# Editing a nanobody against ribosomal protein L17

The target is 50S ribosomal protein L17 from Candidatus Niyogibacteria.

Target sequence: MRHRKKGRKFGRVRKTRKAFLKSVLRSFVERGKIETTLARAKTVGSLAEKLVTKAKKGGLSKRREIMFWLTPSQTSKILEISQAFKNRRGGYTRITRTRRREHDKAEMAILEFVK

Starting nanobody, numbered sequentially along the chain: QVQLQESGGGLVQAGGSLRLSCTVSGRTANFYAMGWFRQAAGKGREFVAAMRRSDGETYHTDSVKGRFTISKDSAKNTMYLQMNSLKPEDTAVYYCAHSPLLAFFGNPDLIRNWGQGTQVTVSS

A model of the two together, with the target as the first chain:
């Protein structure tokens, strides 16, 4: 949709989409493994890997960037996950295609942290 | 940083039962995982069982499945390992572990927080 009104409706849609993305990312950080659509797995996986990288770099600025997405407790968890990956340079998550969902034919995938 | 305190180890005859406890203190949350490893003399640490505390999702190694049950008391930050039908092969030092991810129990090198261990000895 090219022409969006500046205002409550389109602002709420954008805010709702961002809130949904935060919710999926937070679920992933808490569970370490989720099943979702392939498209969401790619988006959330990329974000999670960026958060691990920020956590490895450290500092107050990076912590604030992480906390835009995560609660304080989840931020502490991603910091601890990053320590387990101290000797790994990227590739912190894996996506495995699983099935096509019956009712809407969406490609499904498992997103998980590597071991 | 967290601290783990195990209890409940001891000497028991084959066929007997023991319940191990592990209490976590310090910075933790219900979406962290806790579990048990064991180490027999001269061997490496072997995974036994683990759970994520928030939803109770659990895993057991095949050799203890059906005999050992992992459970929790969320109010007291305590995890239990109920060990039934004990065999001499279960003799080991049992270690409590705490991890940000349940999946990390698949690789003990990723576990950063360990208890001191409690000896379980099963006599024939």

Every structure here is predicted, and every binding outcome is computed from those structures rather than measured.

1. How would binding shift if the starting nanobody took on Ala103→Gly? It is predicted to strengthen, and this design becomes the current lead. Position 103, in the binder's CDR3, only grazes the target's Lys115, before and after. The contacts do not explain the gain, though glycine may let the loop settle more comfortably.

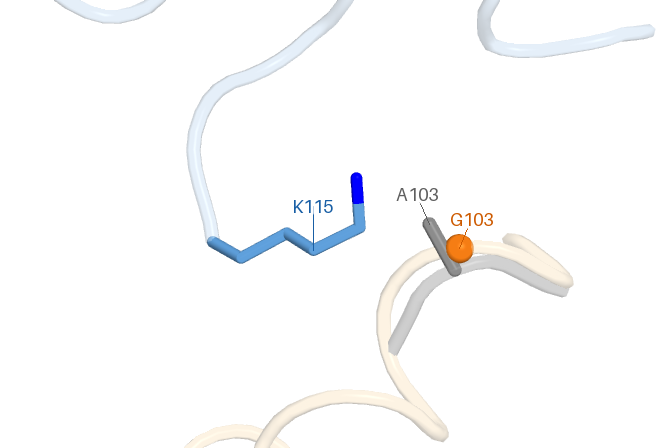
Ala103→Gly near the target's Lys115, with the old side chain gray, the new one orange and target residues blue, as in all the close-ups. Each close-up shows one of several predicted models, with close polar atoms joined by dashes; the text goes by what most predictions agree on, which may be fewer bonds.

2. Would Glu57→Ser make the current lead worse at binding or better? Much worse, by prediction, so the edit is dropped. The CDR2 glutamate only brushes the target's Arg31, yet with serine no reliable binding arrangement emerges. Lost charge attraction may contribute, but so faint a contact hardly accounts for the result.

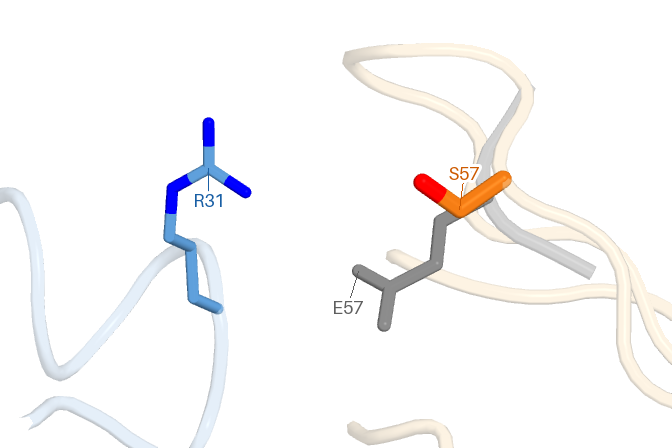
Glu57→Ser laid onto the earlier design's pose, beside the target's Arg31.

3. What is the net effect of giving the current lead Pro100→Trp? A large predicted loss. This CDR3 proline rests against the target's helical Lys77, Glu80 and Ile81, and its backbone hydrogen-bonds to Lys77. With tryptophan, the nanobody cannot be placed with confidence. Proline's compact ring probably supplies a fit and a backbone shape that tryptophan cannot.

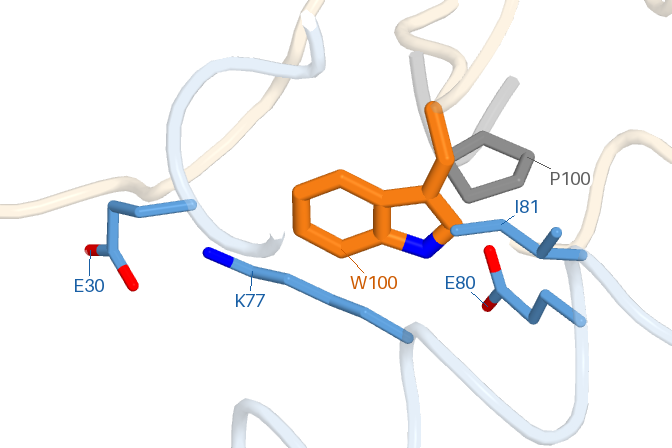
Pro100→Trp with the target's Glu30, Lys77, Glu80 and Ile81.

4. Does the Phe31→Arg variant gain or lose affinity? It is predicted to lose a great deal. The binder's Phe31, in CDR1, lies against the target's Glu30, Ser73, Gln74 and Lys77, with a backbone hydrogen bond to Lys77. The variant has no convincing bound structure. Arginine gives up a flat nonpolar face and may also be repelled by that lysine.

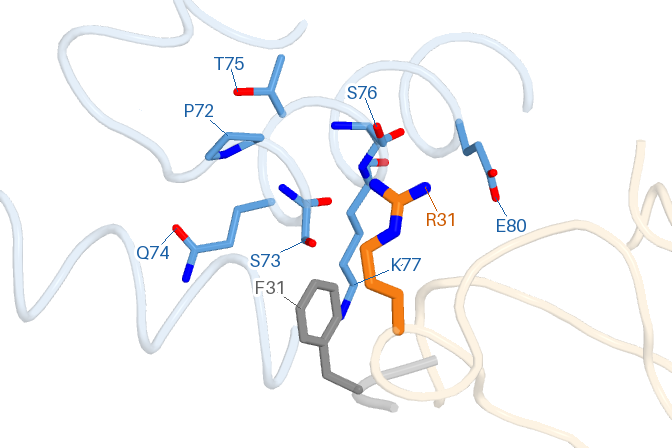
Phe31→Arg laid onto the earlier design's pose, beside target residues including Ser73, Gln74 and Lys77.

5. How does Arg112→Leu affect the favourability of binding? It goes up in the prediction, and the current lead now carries Ala103→Gly/Arg112→Leu. The CDR3 arginine had no lasting contact, whereas leucine nestles against the target's Glu80, Gln83 and Ala84, probably covering nonpolar parts of that helix. The binder's Phe104 also reaches the target's Phe113. The gain comes even though the binder's Arg52 loses its packing and hydrogen bond with the target's Arg31, and Pro100 its hydrogen bond to Lys77.

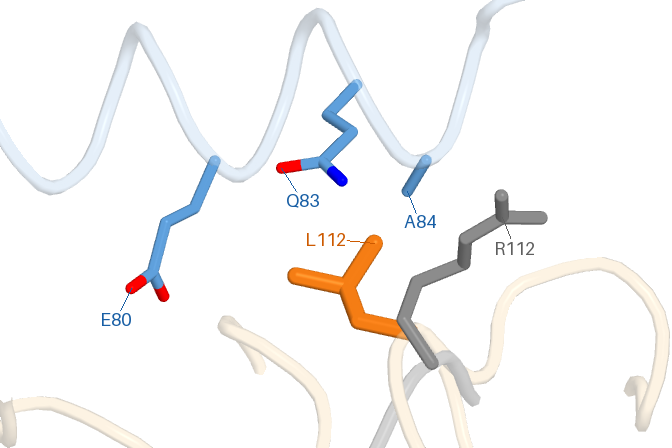
Arg112→Leu with the target's Glu80, Gln83 and Ala84.

6. What does Leu101→Val do to affinity? It is expected to reduce it, so leucine stays. From CDR3, Leu101 touches the target's Gly32, Lys77, Ile81 and Phe113, while valine keeps only Ile81. The binder's Pro100 regains its backbone hydrogen bond to Lys77, but that apparently cannot make up for a side chain too short to span the site.

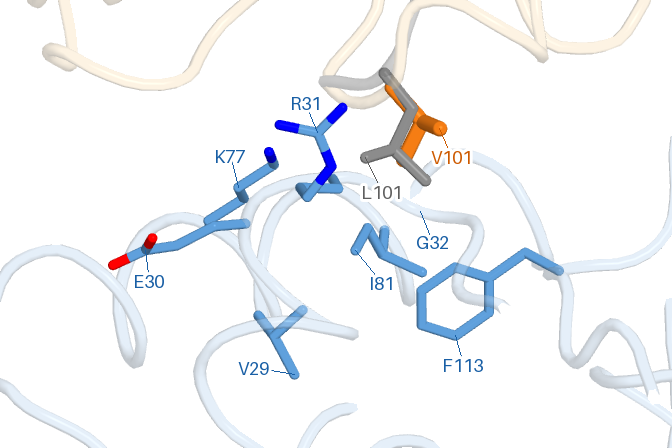
Leu101→Val among target residues including Gly32, Lys77, Ile81 and Phe113.

7. How would binding shift if the current lead, now with Leu112, took on Glu57→Ser? It is predicted to stay about the same, and the edit is not kept. Neither residue holds a steady contact with the target. This same edit was very costly in design 2, so Leu112 may have made the nanobody less dependent on CDR2.

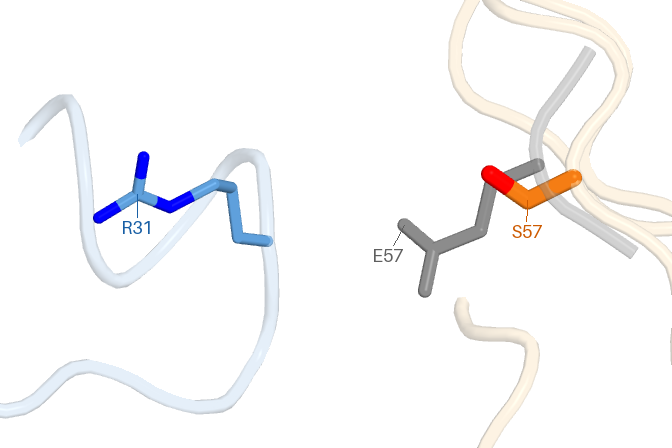
Glu57→Ser near the target's Arg31.

8. Would Leu112→Gly make binding worse or better? Far worse, in the model. Glycine removes the side chain that meets the target's Glu80, Gln83 and Ala84, and no dependable complex is found. Lost packing and a looser backbone are both plausible causes.

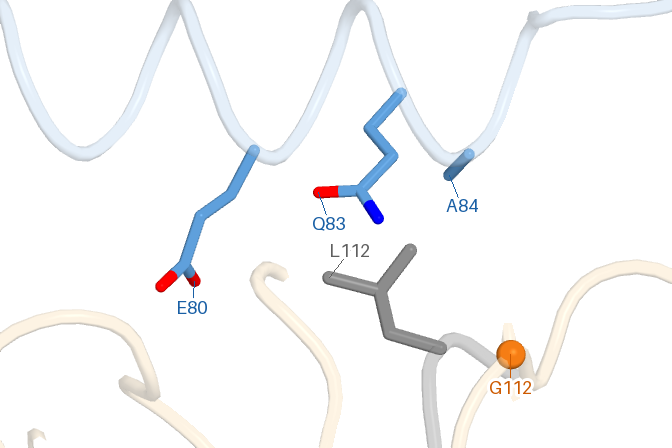
Leu112→Gly laid onto the earlier design's pose, with the target's Glu80, Gln83 and Ala84.

9. What is the net effect of Leu101→Asp? A heavy computed loss. Leucine's contacts with the target's Gly32, Lys77, Ile81 and Phe113 give way to an uncertain placement of the whole nanobody. Aspartate is short and charged, and burying it beside Ile81 and Phe113 would likely cost more than any attraction to Lys77 repays.

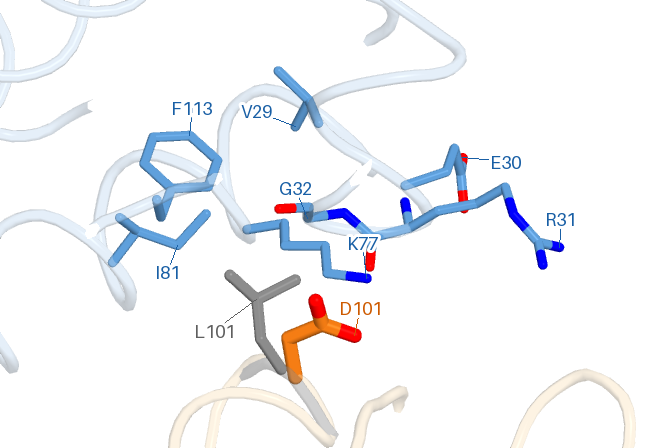
Leu101→Asp laid onto the earlier design's pose, among target residues including Gly32, Lys77, Ile81 and Phe113.

10. Does the Leu110→Ile variant gain or lose affinity? Predicted affinity falls sharply. Leu110, in CDR3, sits against the target's Ala84, Phe85 and Lys115, and with isoleucine the model settles on no trustworthy arrangement. The two residues are equally large and similarly greasy, which points to shape: isoleucine branches right next to the backbone.

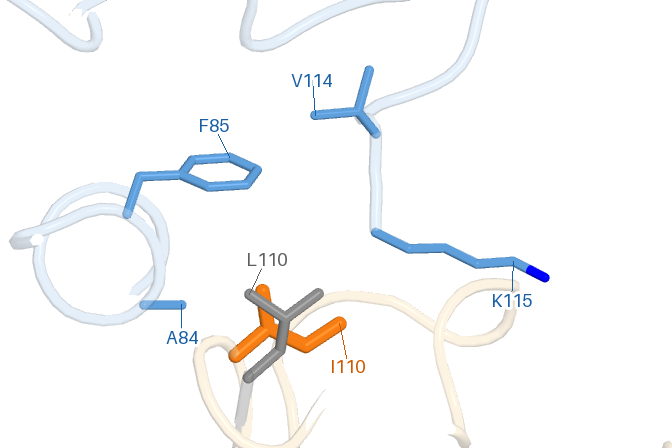
Leu110→Ile with the target's Ala84, Phe85, Val114 and Lys115.

11. How does Leu110→Val affect the favourability of binding? It goes down steeply in the prediction. Valine loses the target's Phe85 and Lys115 and only skims Ala84. It shares isoleucine's early branch and is shorter still, so it probably cannot reach the surface that leucine covers.

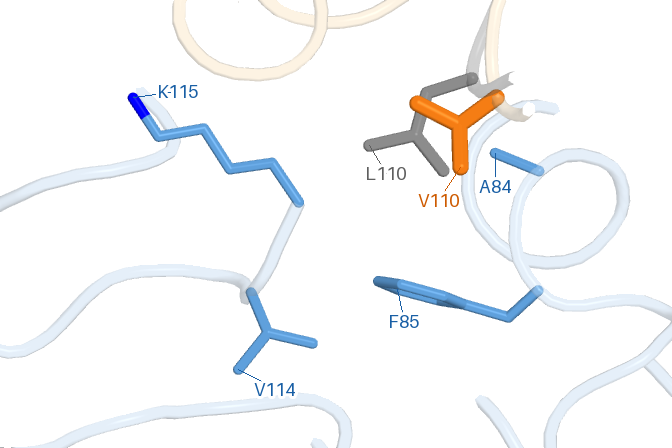
Leu110→Val with the target's Ala84, Phe85, Val114 and Lys115.

12. What does Leu112→Met do to affinity? It reduces it, by prediction. Methionine keeps the target's Gln83 and Ala84 but lets go of Glu80. It is nonpolar too, yet its flexible, unbranched chain seems to cover this stretch of helix less well than leucine's forked tip.

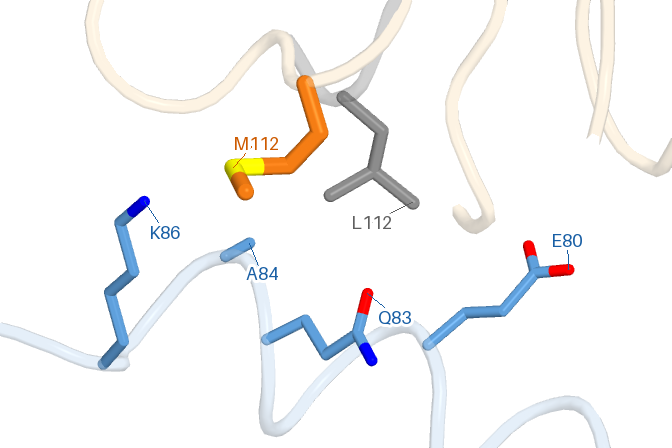
Leu112→Met with the target's Glu80, Gln83, Ala84 and Lys86.

13. How would binding shift with Leu112→Phe? It is expected to weaken greatly. Where leucine fitted against the target's Glu80, Gln83 and Ala84, phenylalanine leaves the binding arrangement in doubt. A rigid ring may be too bulky here, so more hydrophobic surface is no guarantee of a better fit.

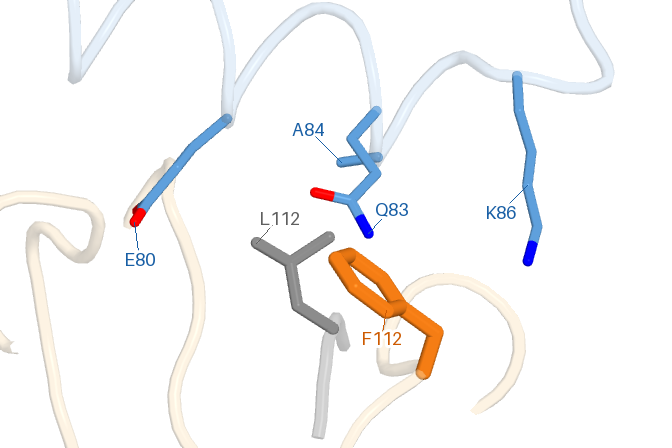
Leu112→Phe laid onto the earlier design's pose, with the target's Glu80, Gln83, Ala84 and Lys86.

14. Would Leu112→Gln make binding worse or better? Worse, as modelled. Glutamine touches the target's Gln83 and hydrogen-bonds to its backbone, but gives up Glu80 and Ala84. The target's Lys77 loses contact with the binder's Leu101 while gaining packing and a backbone hydrogen bond from Pro100. The new hydrogen bonds appear to be worth less than the leucine contacts they replace.

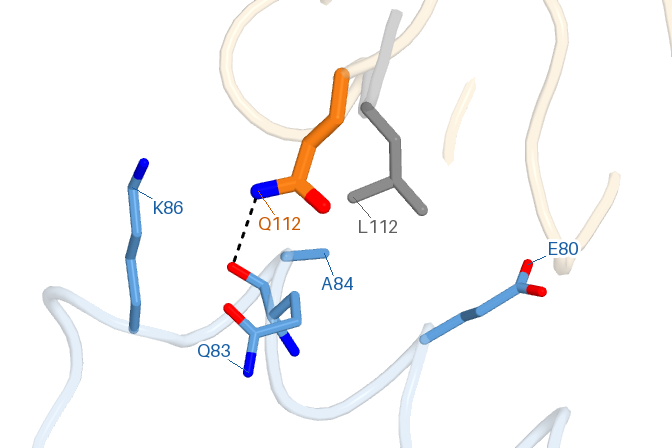
Leu112→Gln with the target's Glu80, Gln83, Ala84 and Lys86.

15. What is the net effect of Leu110→Gly? A large predicted loss. Of the target's Ala84, Phe85 and Lys115, glycine retains just a glancing touch on Lys115. The binder's Leu101 also loses Lys77, and Leu112 loses Ala84. New hydrogen bonds from the binder's Tyr32 to Glu80 and Pro100 to Lys77 do not compensate, nor does Phe104 reaching Lys115. Leu110 seems to help seat its neighbours.

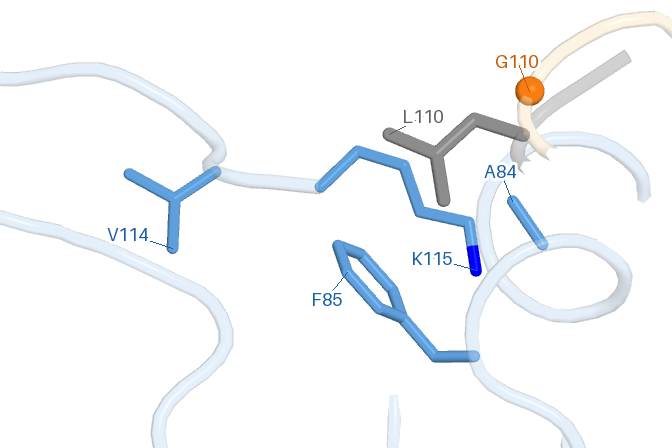
Leu110→Gly with the target's Ala84, Phe85, Val114 and Lys115.

16. Does the Arg52→His variant gain or lose affinity? Neither: predicted affinity is about unchanged, and the current lead stands. This CDR2 arginine lies near the target's Arg31, a like charge, while histidine makes only faint contact with the target's Glu30 and Lys77. Removing the apparent repulsion brings no clear benefit, which suggests it costs little.

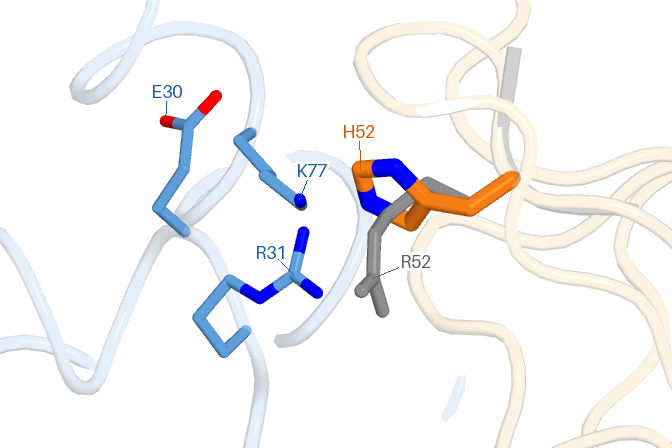
Arg52→His with the target's Glu30, Arg31 and Lys77.

17. How does Pro100→Gly affect the favourability of binding? It drops a long way in the prediction. In the current lead, proline presses on the target's Glu80 and Ile81, and with glycine no credible complex emerges. Glycine removes both the contact surface and the backbone restraint that may hold CDR3 in shape.

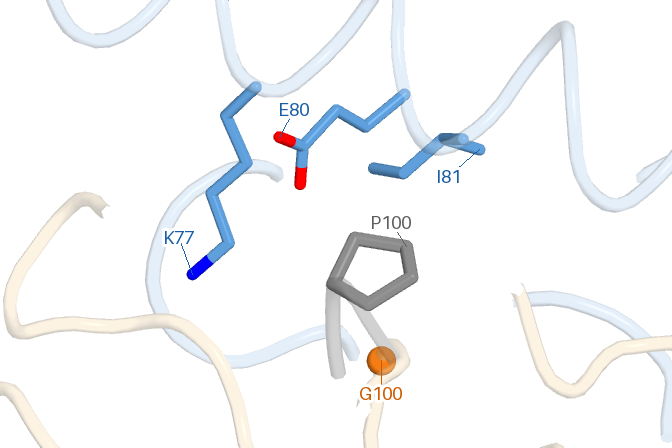
Pro100→Gly laid onto the earlier design's pose, with the target's Lys77, Glu80 and Ile81.

18. What does Pro100→Val do to affinity? It is computed to reduce it greatly. Valine keeps the target's Glu80 and Ile81 and even adds Lys77. However, the binder's Leu101 loses Lys77, and both Phe104 and Leu110 come away from the target's Phe85. Proline's value therefore seems to lie largely in positioning the rest of the loop.

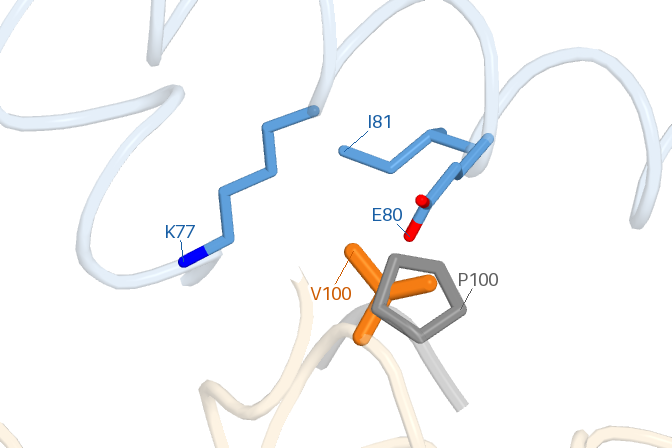
Pro100→Val with the target's Lys77, Glu80 and Ile81.

19. How would binding shift with Pro100→Glu? It is predicted to weaken severely. Proline's contacts with the target's Glu80 and Ile81 give way to no well-defined complex. Like the other replacements, glutamate lacks proline's backbone restraint, and it may also be repelled by Glu80.

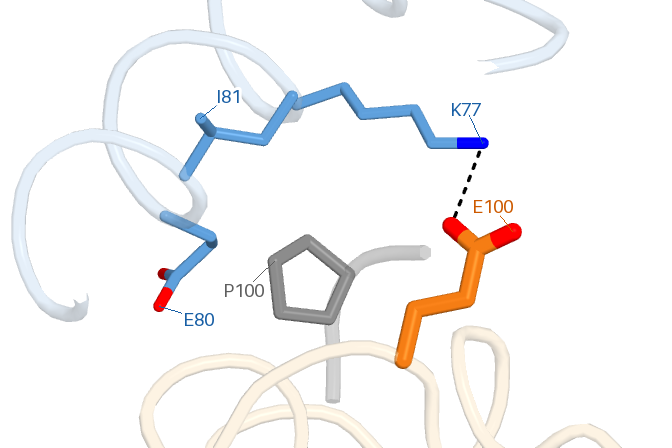
Pro100→Glu with the target's Lys77, Glu80 and Ile81.

The best design overall is design 5, carrying Ala103→Gly/Arg112→Leu. It is predicted to bind far better than the starting nanobody, with moderate confidence in the modelled interface.

Final sequence: QVQLQESGGGLVQAGGSLRLSCTVSGRTANFYAMGWFRQAAGKGREFVAAMRRSDGETYHTDSVKGRFTISKDSAKNTMYLQMNSLKPEDTAVYYCAHSPLLGFFGNPDLILNWGQGTQVTVSS

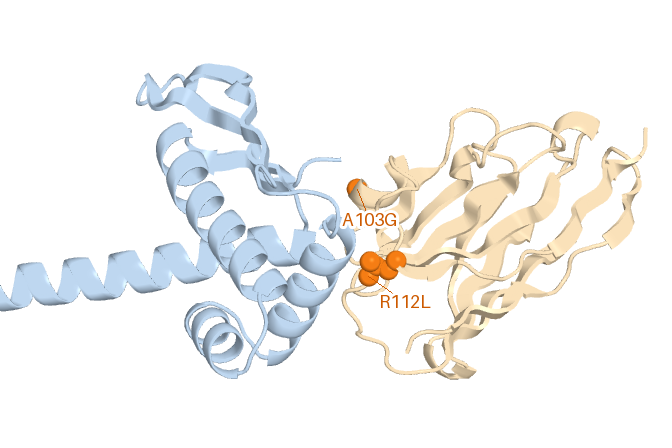
The whole final complex, with the target pale blue, the binder pale orange and the side chains that differ from the start as orange spheres.

The predictions favor a CDR3 that lays closely fitted nonpolar side chains along the target's helix from Lys77 to Phe85 and onto nearby Phe113 and Lys115. In the binder, they favor proline at 100 against Glu80 and Ile81, and leucine at three positions: 101 reaching Ile81 and Phe113, 110 against Ala84 and Phe85, and 112 against Glu80, Gln83 and Ala84. Glycine is preferred to alanine at 103. The binder's Phe104 covers Ile81, Ala84, Phe85 and Phe113, and its Asn107 meets Lys115, though neither was varied.

The predictions argue against replacing Pro100, shortening or charging position 101, putting a short or early-branching residue at 110, or making 112 tiny, aromatic, polar or unbranched. Arginine in place of the binder's Phe31 also fares badly in the earlier design where it is tried. Once Leu112 is present, the edits at CDR2 positions 52 and 57 matter little. Above all, the models favor preserving CDR3's nonpolar fit over trading it for extra hydrogen bonds.